# Reading a nanobody's interface with a flavin reductase

The target is a flavin reductase from Actinomycetes: MTQDTGVTLDSYGLRRIFGLFATGVTVITSIGSDGNWIGKTVNSFTSVSLAPPRVLFCVHQDSPMLHVLRERRVFAVNILEEGQEGVSRAFASRNGPRFGATECSTGDTGVPILNEALGFLECHVVAEHDGGDHAIVIGQVARVGRLRGERPLTFFNSAHTRLIS

The starting binder is a nanobody: QVQLVESGGGLVQAGGSLRLSCAASGAPLSLFDMTWFRQAPGKEREFVAAVDYTGSSTTYLPSVKGRFTISRDNAKNTVYLQMSSLKPEDTAVYYCGGIDVDNFGMGPRPDYWGQGTQVTVSS

Backbone model:
Amino acid sequence: MTQDTGVTLDSYGLRRIFGLFATGVTVITSIGSDGNWIGKTVNSFTSVSLAPPRVLFCVHQDSPMLHVLRERRVFAVNILEEGQEGVSRAFASRNGPRFGATECSTGDTGVPILNEALGFLECHVVAEHDGGDHAIVIGQVARVGRLRGERPLTFFNSAHTRLIS
Amino acid sequence: QVQLVESGGGLVQAGGSLRLSCAASGAPLSLFDMTWFRQAPGKEREFVAAVDYTGSSTTYLPSVKGRFTISRDNAKNTVYLQMSSLKPEDTAVYYCGGIDVDNFGMGPRPDYWGQGTQVTVSS
């Protein structure tokens, strides 16, 4: 770890501190009105409620994903497996891939589910709240599955990492 | 497709000044927190400066604070690094980086990089 002499209350400093809170990594997937699949990497996923079963995640107010969610109101959360750093980076990029390079199944709502993920939740949007520069999207879980692998892809210290056994 | 292209590097004597430019295409600059990194031969890429997507907040590597100024012009889709009082230690390839504001929890390493521009400071 390099010496940290520049941590301040700004975007750069905040991201460094946020990175101390270890998280899993997810790809949120949905389907546009044009029938095209969309995906977005987030690490803001969290569970909200068991009864009713609810989750949340955050996306920027100008994110193409948010536009799709406002219109179609369906999505899946794909919890990434430890070997999927490439998938994470691809869906974090506006230059990112079409879904052709990633094996997918179609969920009950038409959303793509990443076959190599650790697991997934298929959801309907039930609320959107203003979080500032990001919106908080709350989904109600309709279906879940455990897919492949044993260990999650994680994000810690501002980098993708893996759990050590 | 988002692309970043740096320009303005070159050879300059110690104590001199250079202004680096980073032109963005494929998306409005307002979607990114913008950064400059540098890499000297045989060393890791090092953070130099950042400016948030609003332009209101900047961060600097301590060794360049007071000598370098990062700024952005969203109308020209361009970010600048004004370098003054240059030292031989500032010799490096300078890279423009963009952090997508939609990736706020997964920075501060840039999502997008330019190809770099060489700055050489002779003593």
């Amino acid at each position: 770890m390099t010496q940290d002499t520049g941590v301040t209350l700004d975007s750069y400093g905040l991201r460094r501190i946020f990175g101390l809170f270890a998280t899993g990594v997810t790809v949120i997937t949905s389907i546009g009105s044009d029938g095209n699949w969309i995906g977005k990497t987030v690490n803001s996923f969290t569970s909200v409620s068991l009864a009713p079963p609810r989750v949340l995640f955050c996306v920027h107010q100008d994110s193409p994903m948010l536009h799709v969610l406002r219109e179609r109101r369906v999505f899946a959360v794909n919890i990434l497996e430890e070997g999927q750093e490439g998938v994470s980076r691809a869906f974090a990029s506006r230059n990112g891939p079409r879904f052709g390079a990633t094996e997918c199944s179609t969920g009950d709502t038409g959303v793509p589910i990443l076959n190599e993920a650790l697991g997934f939740l298929e959801c309907h949007v039930v609320a959107e709240h203003d979080g500032g520069d990001h919106a908080i999207v709350i989904g109600q879980v309709a279906r879940v599955g455990r897919l492949r692998g044993e260990r999650p892809l994680t994000f810690f210290n501002s980098a993708h990492t893996r759990l050590i056994s | 497709q988002v692309q970043l292209v740096e320009s303005g590097g070159g050879l300059v004597q110690a104590g001199g000044s250079l202004r680096l430019s980073c032109a963005a295409s494929g998306a409005p600059l307002s979607l990114f927190d913008m950064t400059w990194f540098r890499q000297a031969p045989g060393k890791e890429r090092e953070f130099v400066a950042a400016v948030d997507y609003t332009g209101s907040s900047t961060t600097y590597l301590p060794s360049v604070k007071g000598r370098f100024t990062i700024s952005r012009d969203n109308a020209k889709n361009t970010v600048y690094l004004q370098m003054s009082s240059l030292k031989p230690e500032d010799t490096a390839v300078y890279y423009c980086g963009g952090i997508d504001v939609d990736n706020f929890g997964m920075g501060p390493r840039p999502d997008y990089w330019g190809q770099g521009t060489q700055v050489t400071v002779s003593s």

The site includes the target's Tyr12, Arg15, Lys40 and Arg94, plus surfaces around Phe18 and Phe155. The nanobody, numbered sequentially, reaches it mainly through its CDR3 loop. All structures and binding outcomes here are computed predictions, not experimental findings. Each variant is made from, and compared with, the baseline, meaning the best design so far.

## 1. What do F104I and Y112P do together?

In CDR3, Phe104 rests on target Phe18 and His134 and bonds to Arg15 through its backbone, while Tyr112 hydrogen-bonds to target Arg94. The variant scores below the baseline. Ile104 keeps only His134 and Pro112 makes no lasting contact, so losing either ring could be responsible.

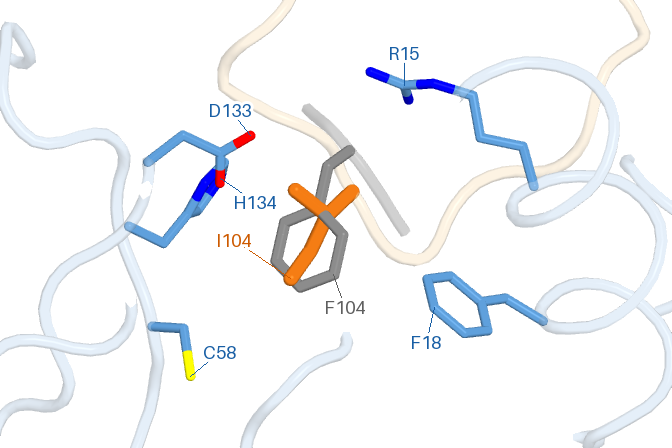
F104I near target Arg15, Phe18 and His134, with the old side chain gray, the new one orange and target residues blue. The close-ups each come from a single predicted structure, whose polar contacts are dashed; only those that persist from model to model count as bonds in the text.

## 2. How does G107S fare?

Gly107 in CDR3 makes a backbone hydrogen bond to target Ser158. The variant is expected to be a stronger binder and becomes the baseline. The backbone now bonds to target Arg15, and binder Asp102 gains a salt bridge to target Lys40, although Asn103 loses bonds. Serine, less flexible than glycine, may settle the loop.

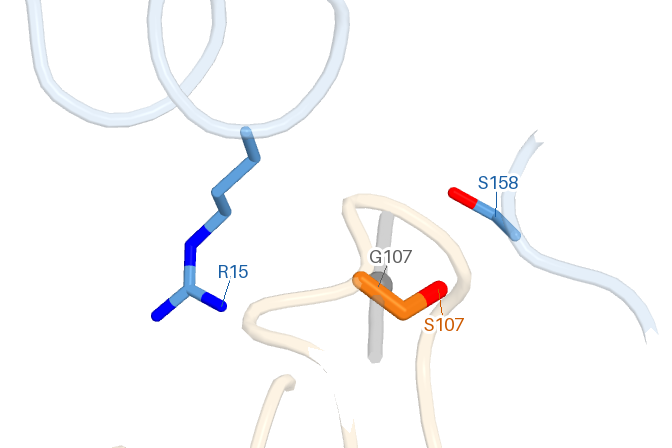
G107S with target Arg15 and Ser158.

## 3. What follows from T59Q and Y112S?

Thr59 in CDR2 hydrogen-bonds to target Asp10 and touches Tyr12, while Tyr112 bonds to target Arg94's backbone. The pair is far inferior by the score. Gln59 retains only Tyr12, Ser112 loses its hold, and the nanobody shifts, perhaps because both anchoring bonds disappear.

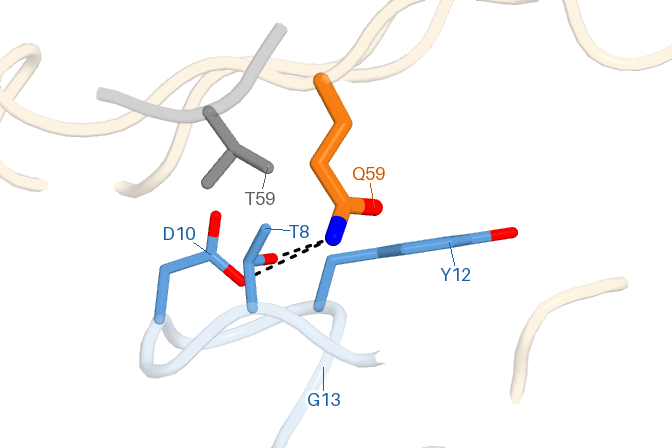
T59Q with target Asp10 and Tyr12.

## 4. What happens with F32S and D33I?

In CDR1, Phe32 grazes target Arg94, while Asp33 bonds to target Ser11 and forms a salt bridge with Arg15. This variant scores far below the baseline. Ser32 gains a hydrogen bond to Arg94, but Ile33 merely touches Ser11 and the binder repositions. The lost charge pair is a plausible cause, though it is not tested alone.

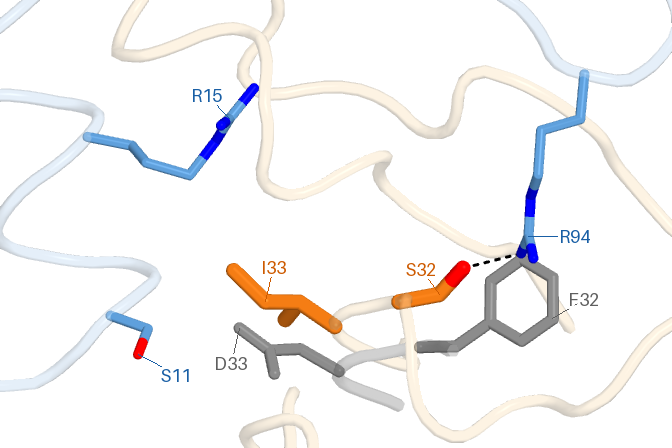
D33I and F32S with target Ser11, Arg15 and Arg94.

## 5. Where do P28T, P108A and R109E lead?

Pro28 in CDR1 has no stable target contact. In CDR3, Pro108 lies against target Tyr12, Arg15 and Arg16, and Arg109 bonds to target Ser158's backbone. The variant is superior by the score, and all three substitutions carry forward. Thr28 stays clear and Glu109 only brushes Ser158, but Ala108 gains a backbone bond to it. Unlike proline, alanine has a backbone NH to donate, which may help, though the credit cannot be divided.

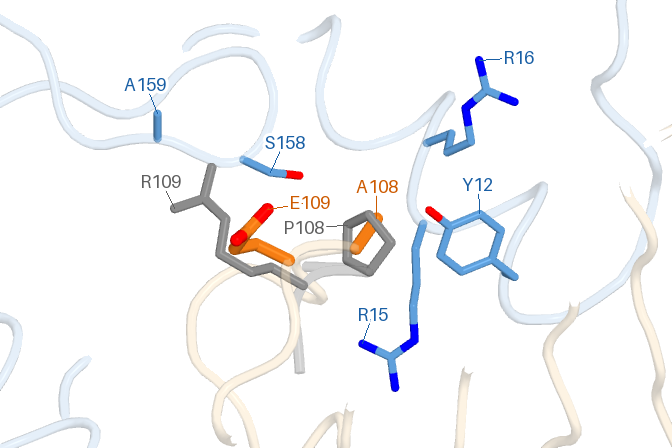
P108A and R109E with target Tyr12, Arg15, Arg16 and Ser158.

## 6. What about G105P and S107G?

Gly105 skims target Asn43 and Phe155; Ser107 now bonds to target Arg15 and Ser158 and touches Phe155. A much weaker binder is expected. Pro105 meets target Phe18 and Asn43, but Gly107 loses both bonds and binder Met106 leaves Phe18. Stiffening one position while loosening another may distort the loop.

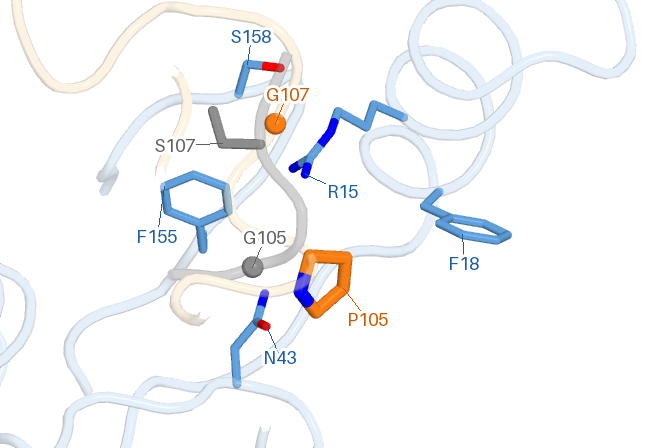
S107G and G105P with target Arg15, Phe18, Asn43 and Ser158.

## 7. What is the effect of E109K?

Glu109 sits in faint contact with target Ser158. The variant scores level with the baseline, which stays. Lysine makes the same glancing contact, suggesting that charge matters little here.

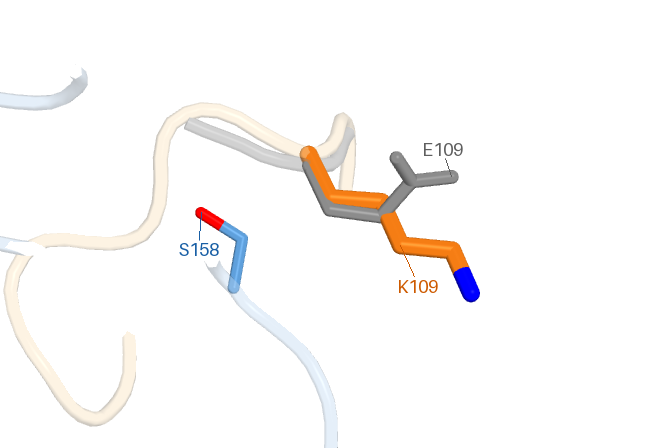
E109K with target Ser158.

## 8. How does F104Y compare?

Phe104 has by now traded places with Met106 and occupies a pocket of target Val25, Thr41, Val42, Asn43, Phe155 and His160. Tyrosine is inferior by the score. It bonds to His160 and reaches target Ala92 but loses Val25. The hydroxyl may keep the ring from seating as well, outweighing the new bond.

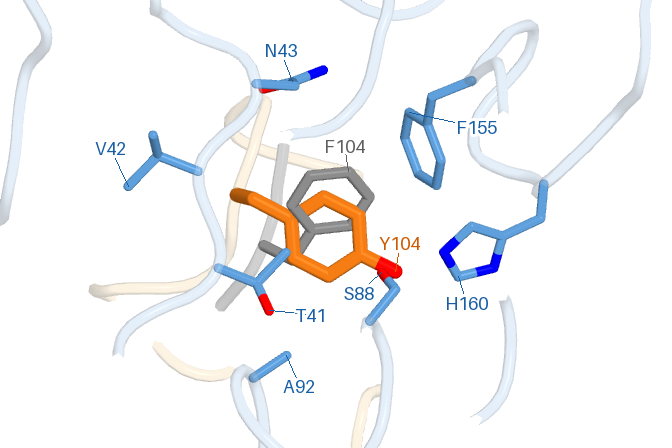
F104Y with target Thr41, Ala92, Phe155 and His160.

## 9. What comes of D100W, F104M and S107Q?

In CDR3, Asp100 pairs with target Arg94, Phe104 fills the pocket, and Ser107 bonds to target Arg15 and Ser158. The combination scores well below the baseline, a large drop. Trp100 spreads over target Lys40 and Ala92 to Arg94 without a salt bridge, Met104 moves to target Phe18 and His134, and Gln107 loses both bonds. Any of these could contribute.

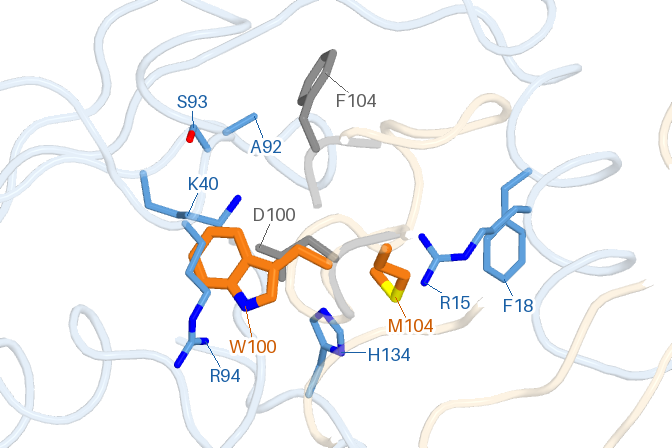
F104M and D100W with target Phe18, Lys40, Arg94 and His134, the old binder overlaid on the new pose.

## 10. What does S107G do alone?

Ser107 links target Arg15, Phe155 and Ser158. Restoring glycine is expected to give a weaker binder. Only the backbone bond to Arg15 survives, and binder Asp102 loses its salt bridge to target Lys40. As in variant 2, serine seems to organize the surrounding loop.

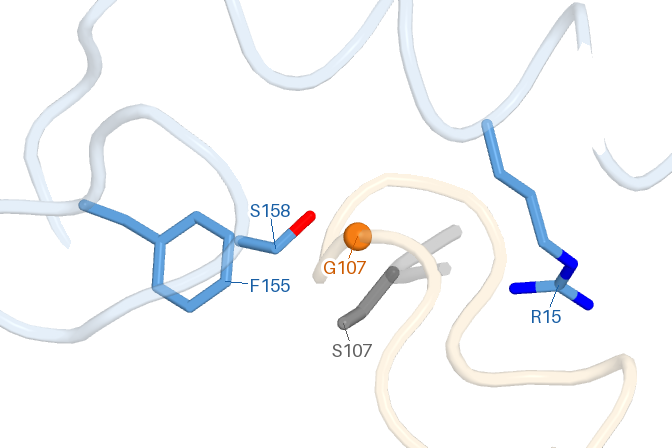
S107G with target Arg15, Phe155 and Ser158.

## 11. How do L31E, D102G and F104N fare?

Leu31 in CDR1 leans on target Arg94, Asp102 pairs with target Lys40 and touches His60, and Phe104 holds the pocket. The variant scores below the baseline. Glu31 gains a salt bridge to Arg94, but Gly102 keeps only a backbone bond to Lys40, and Asn104 leaves the pocket to bond with target Arg15. The new charge pair apparently cannot repay those losses.

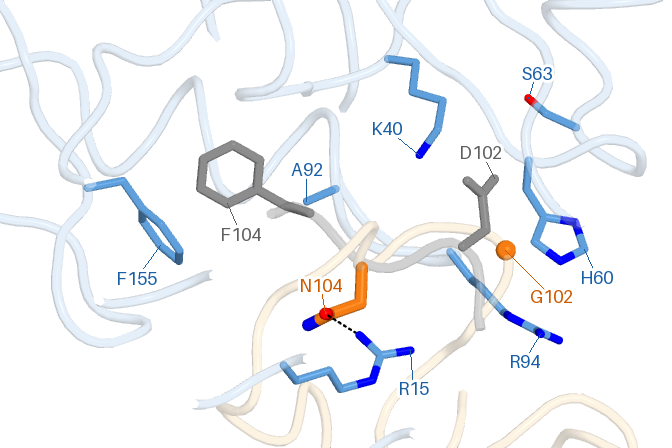
F104N and D102G with target Arg15, Lys40, His60 and Phe155.

## 12. What happens with D33Y, G105Q and M106E?

Asp33 pairs with target Arg15, Gly105 lightly meets target Asn43 and Phe155, and Met106 covers target Phe18 and His134. The result is far inferior by the score. Tyr33 touches Arg15 without a salt bridge, Gln105 reaches His134 and bonds to Arg15, and Glu106 bonds to Asn43 and Ser158 while lying against both phenylalanines. A lost charge pair and an acid among nonpolar rings are both plausible costs.

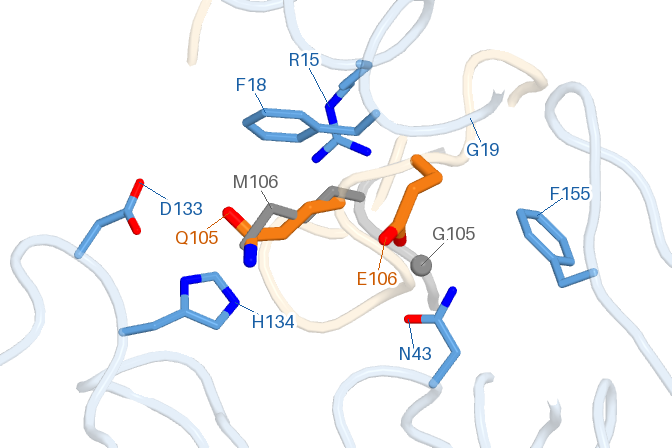
M106E and G105Q with target Phe18, Asn43, His134 and Phe155.

## 13. What does T35F change?

Thr35, at the end of CDR1, just reaches target Tyr12. The variant is expected to be a much weaker binder. Phe35 contacts Tyr12, but binder Ala50 and Ile99 lose it, suggesting that the large ring crowds a snug fit.

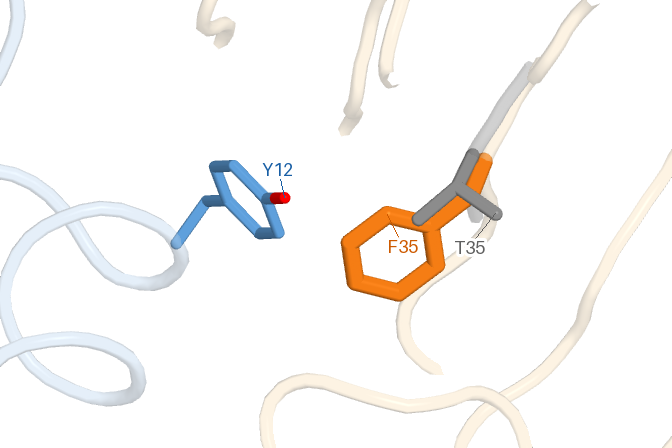
T35F with target Tyr12.

## 14. Where do L31I, F104I and Y112N lead?

Leu31 touches target Arg94, Phe104 sits in the pocket, and Tyr112 grazes target Ser93 and Asn95. This variant scores far below the baseline. Ile31 keeps Arg94, Asn112 makes no stable contact, and Ile104 moves to target Phe18 and His134 as the binder shifts. Leaving the pocket is a likely, but not isolated, cause.

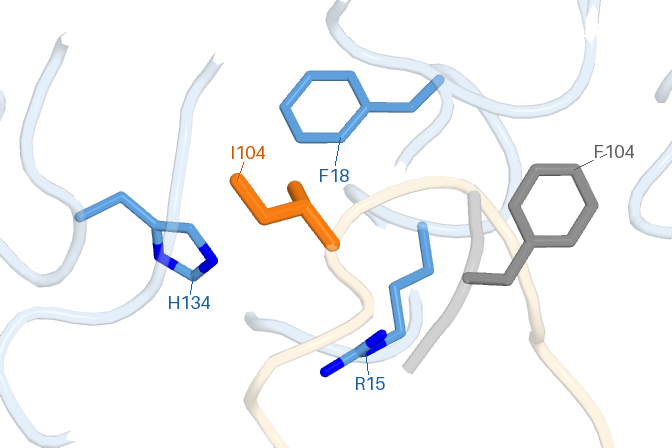
F104I with target Arg15, Phe18 and His134, the old binder overlaid on the new pose.

## 15. What about F104L, M106L and S107G?

Phe104 occupies the pocket, Met106 covers target Phe18 and His134, and Ser107 bonds to target Arg15 and Ser158. The trio is inferior by the score. The binder moves: Leu106 takes part of the pocket, Leu104 turns to His134, and Gly107 loses its bonds. Glycine is unfavorable even alone, so the leucines' share is uncertain.

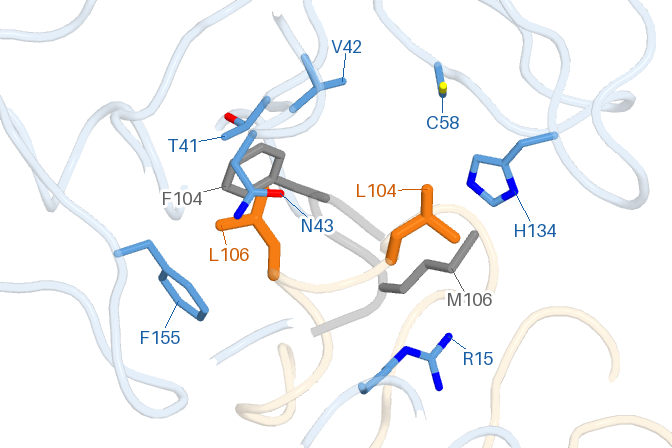
F104L and M106L with target Thr41, His134 and Phe155, the old binder overlaid on the new pose.

## 16. What is the effect of I99Q?

Ile99 in CDR3 lies against target Tyr12 and Arg15. With glutamine, a far weaker binder is expected. The Tyr12 contact disappears, as does binder Asp102's salt bridge to target Lys40. A polar amide probably makes a poorer partner for the tyrosine ring than a branched hydrocarbon does.

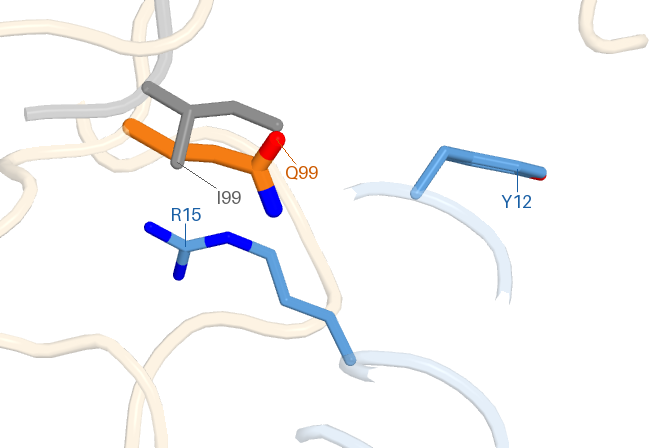
I99Q with target Tyr12 and Arg15.

## 17. What do L31I and M106F do together?

Leu31 rests on target Arg94, and Met106 on target Phe18 and His134. The variant scores above the baseline and replaces it. Both new residues keep the same partners, so the contacts alone do not explain the gain. Phe106 may fit the two target rings better, but neither substitution is tested alone.

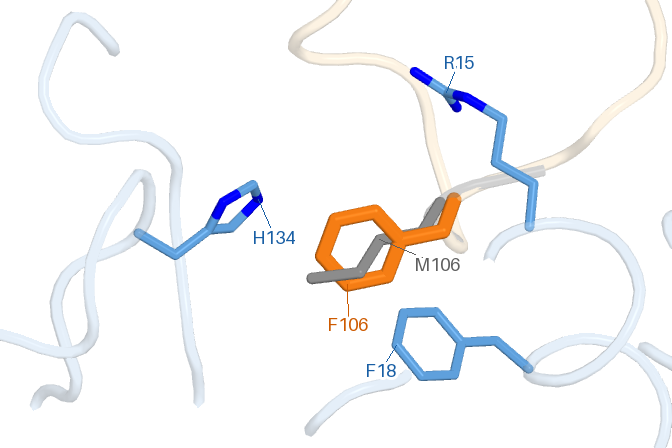
M106F with target Arg15, Phe18 and His134.

## 18. How does D33R fare?

Asp33 forms its salt bridge with target Arg15. The variant is far inferior by the score. Arg33 only skims target Ser11 and Tyr12, while binder Phe47 and Ala50 lose Tyr12 and Thr59 loses its bond to target Asp10. Like charges probably repel, and every replacement tried here removes the same salt bridge.

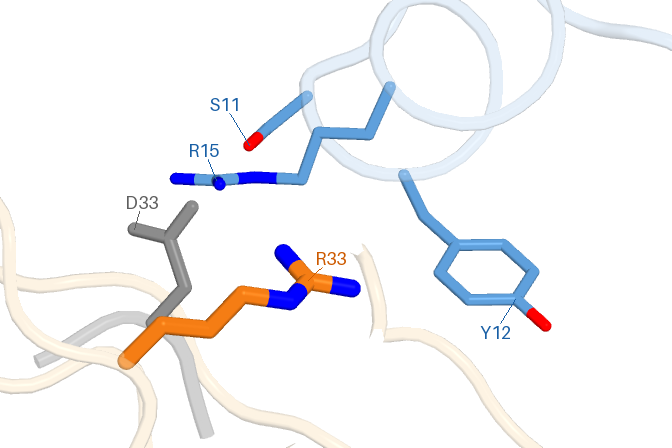
D33R with target Ser11, Tyr12 and Arg15.

## What does this target want from a binder?

The best design is variant 17, which carries P28T, L31I, M106F, S107 from G107S, P108A and R109E. It is expected to be a much stronger binder than the start, and its interface is modelled with confidence.

Its sequence is: QVQLVESGGGLVQAGGSLRLSCAASGATLSIFDMTWFRQAPGKEREFVAAVDYTGSSTTYLPSVKGRFTISRDNAKNTVYLQMSSLKPEDTAVYYCGGIDVDNFGFSAEPDYWGQGTQVTVSS

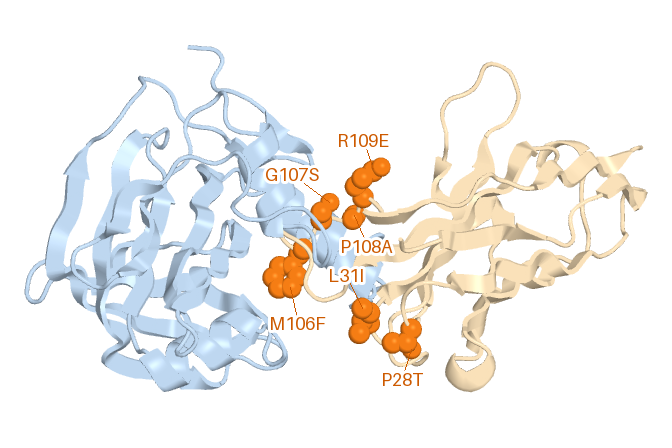
The final complex, with the target pale blue, the binder pale orange and side chains that differ from the start as orange spheres.

The predictions favor phenylalanine at binder position 104, in the pocket by target Val25 and Phe155, and a nonpolar side chain at 106, against target Phe18 and His134. They favor Asp33, Asp100 and Asp102 opposite target Arg15, Arg94 and Lys40, respectively, with the clearest evidence for Asp33. Target Tyr12 is best enclosed by binder Phe47, Ala50, Thr59 and Ile99, while binder Ser107 and Ala108 supply backbone bonds to target Arg15 and Ser158.

Position 109 accepts either charge. The predictions argue against a positive charge at 33, bulk at 35, a polar amide at 99, glycine at 107, and even a change as small as an added hydroxyl at 104.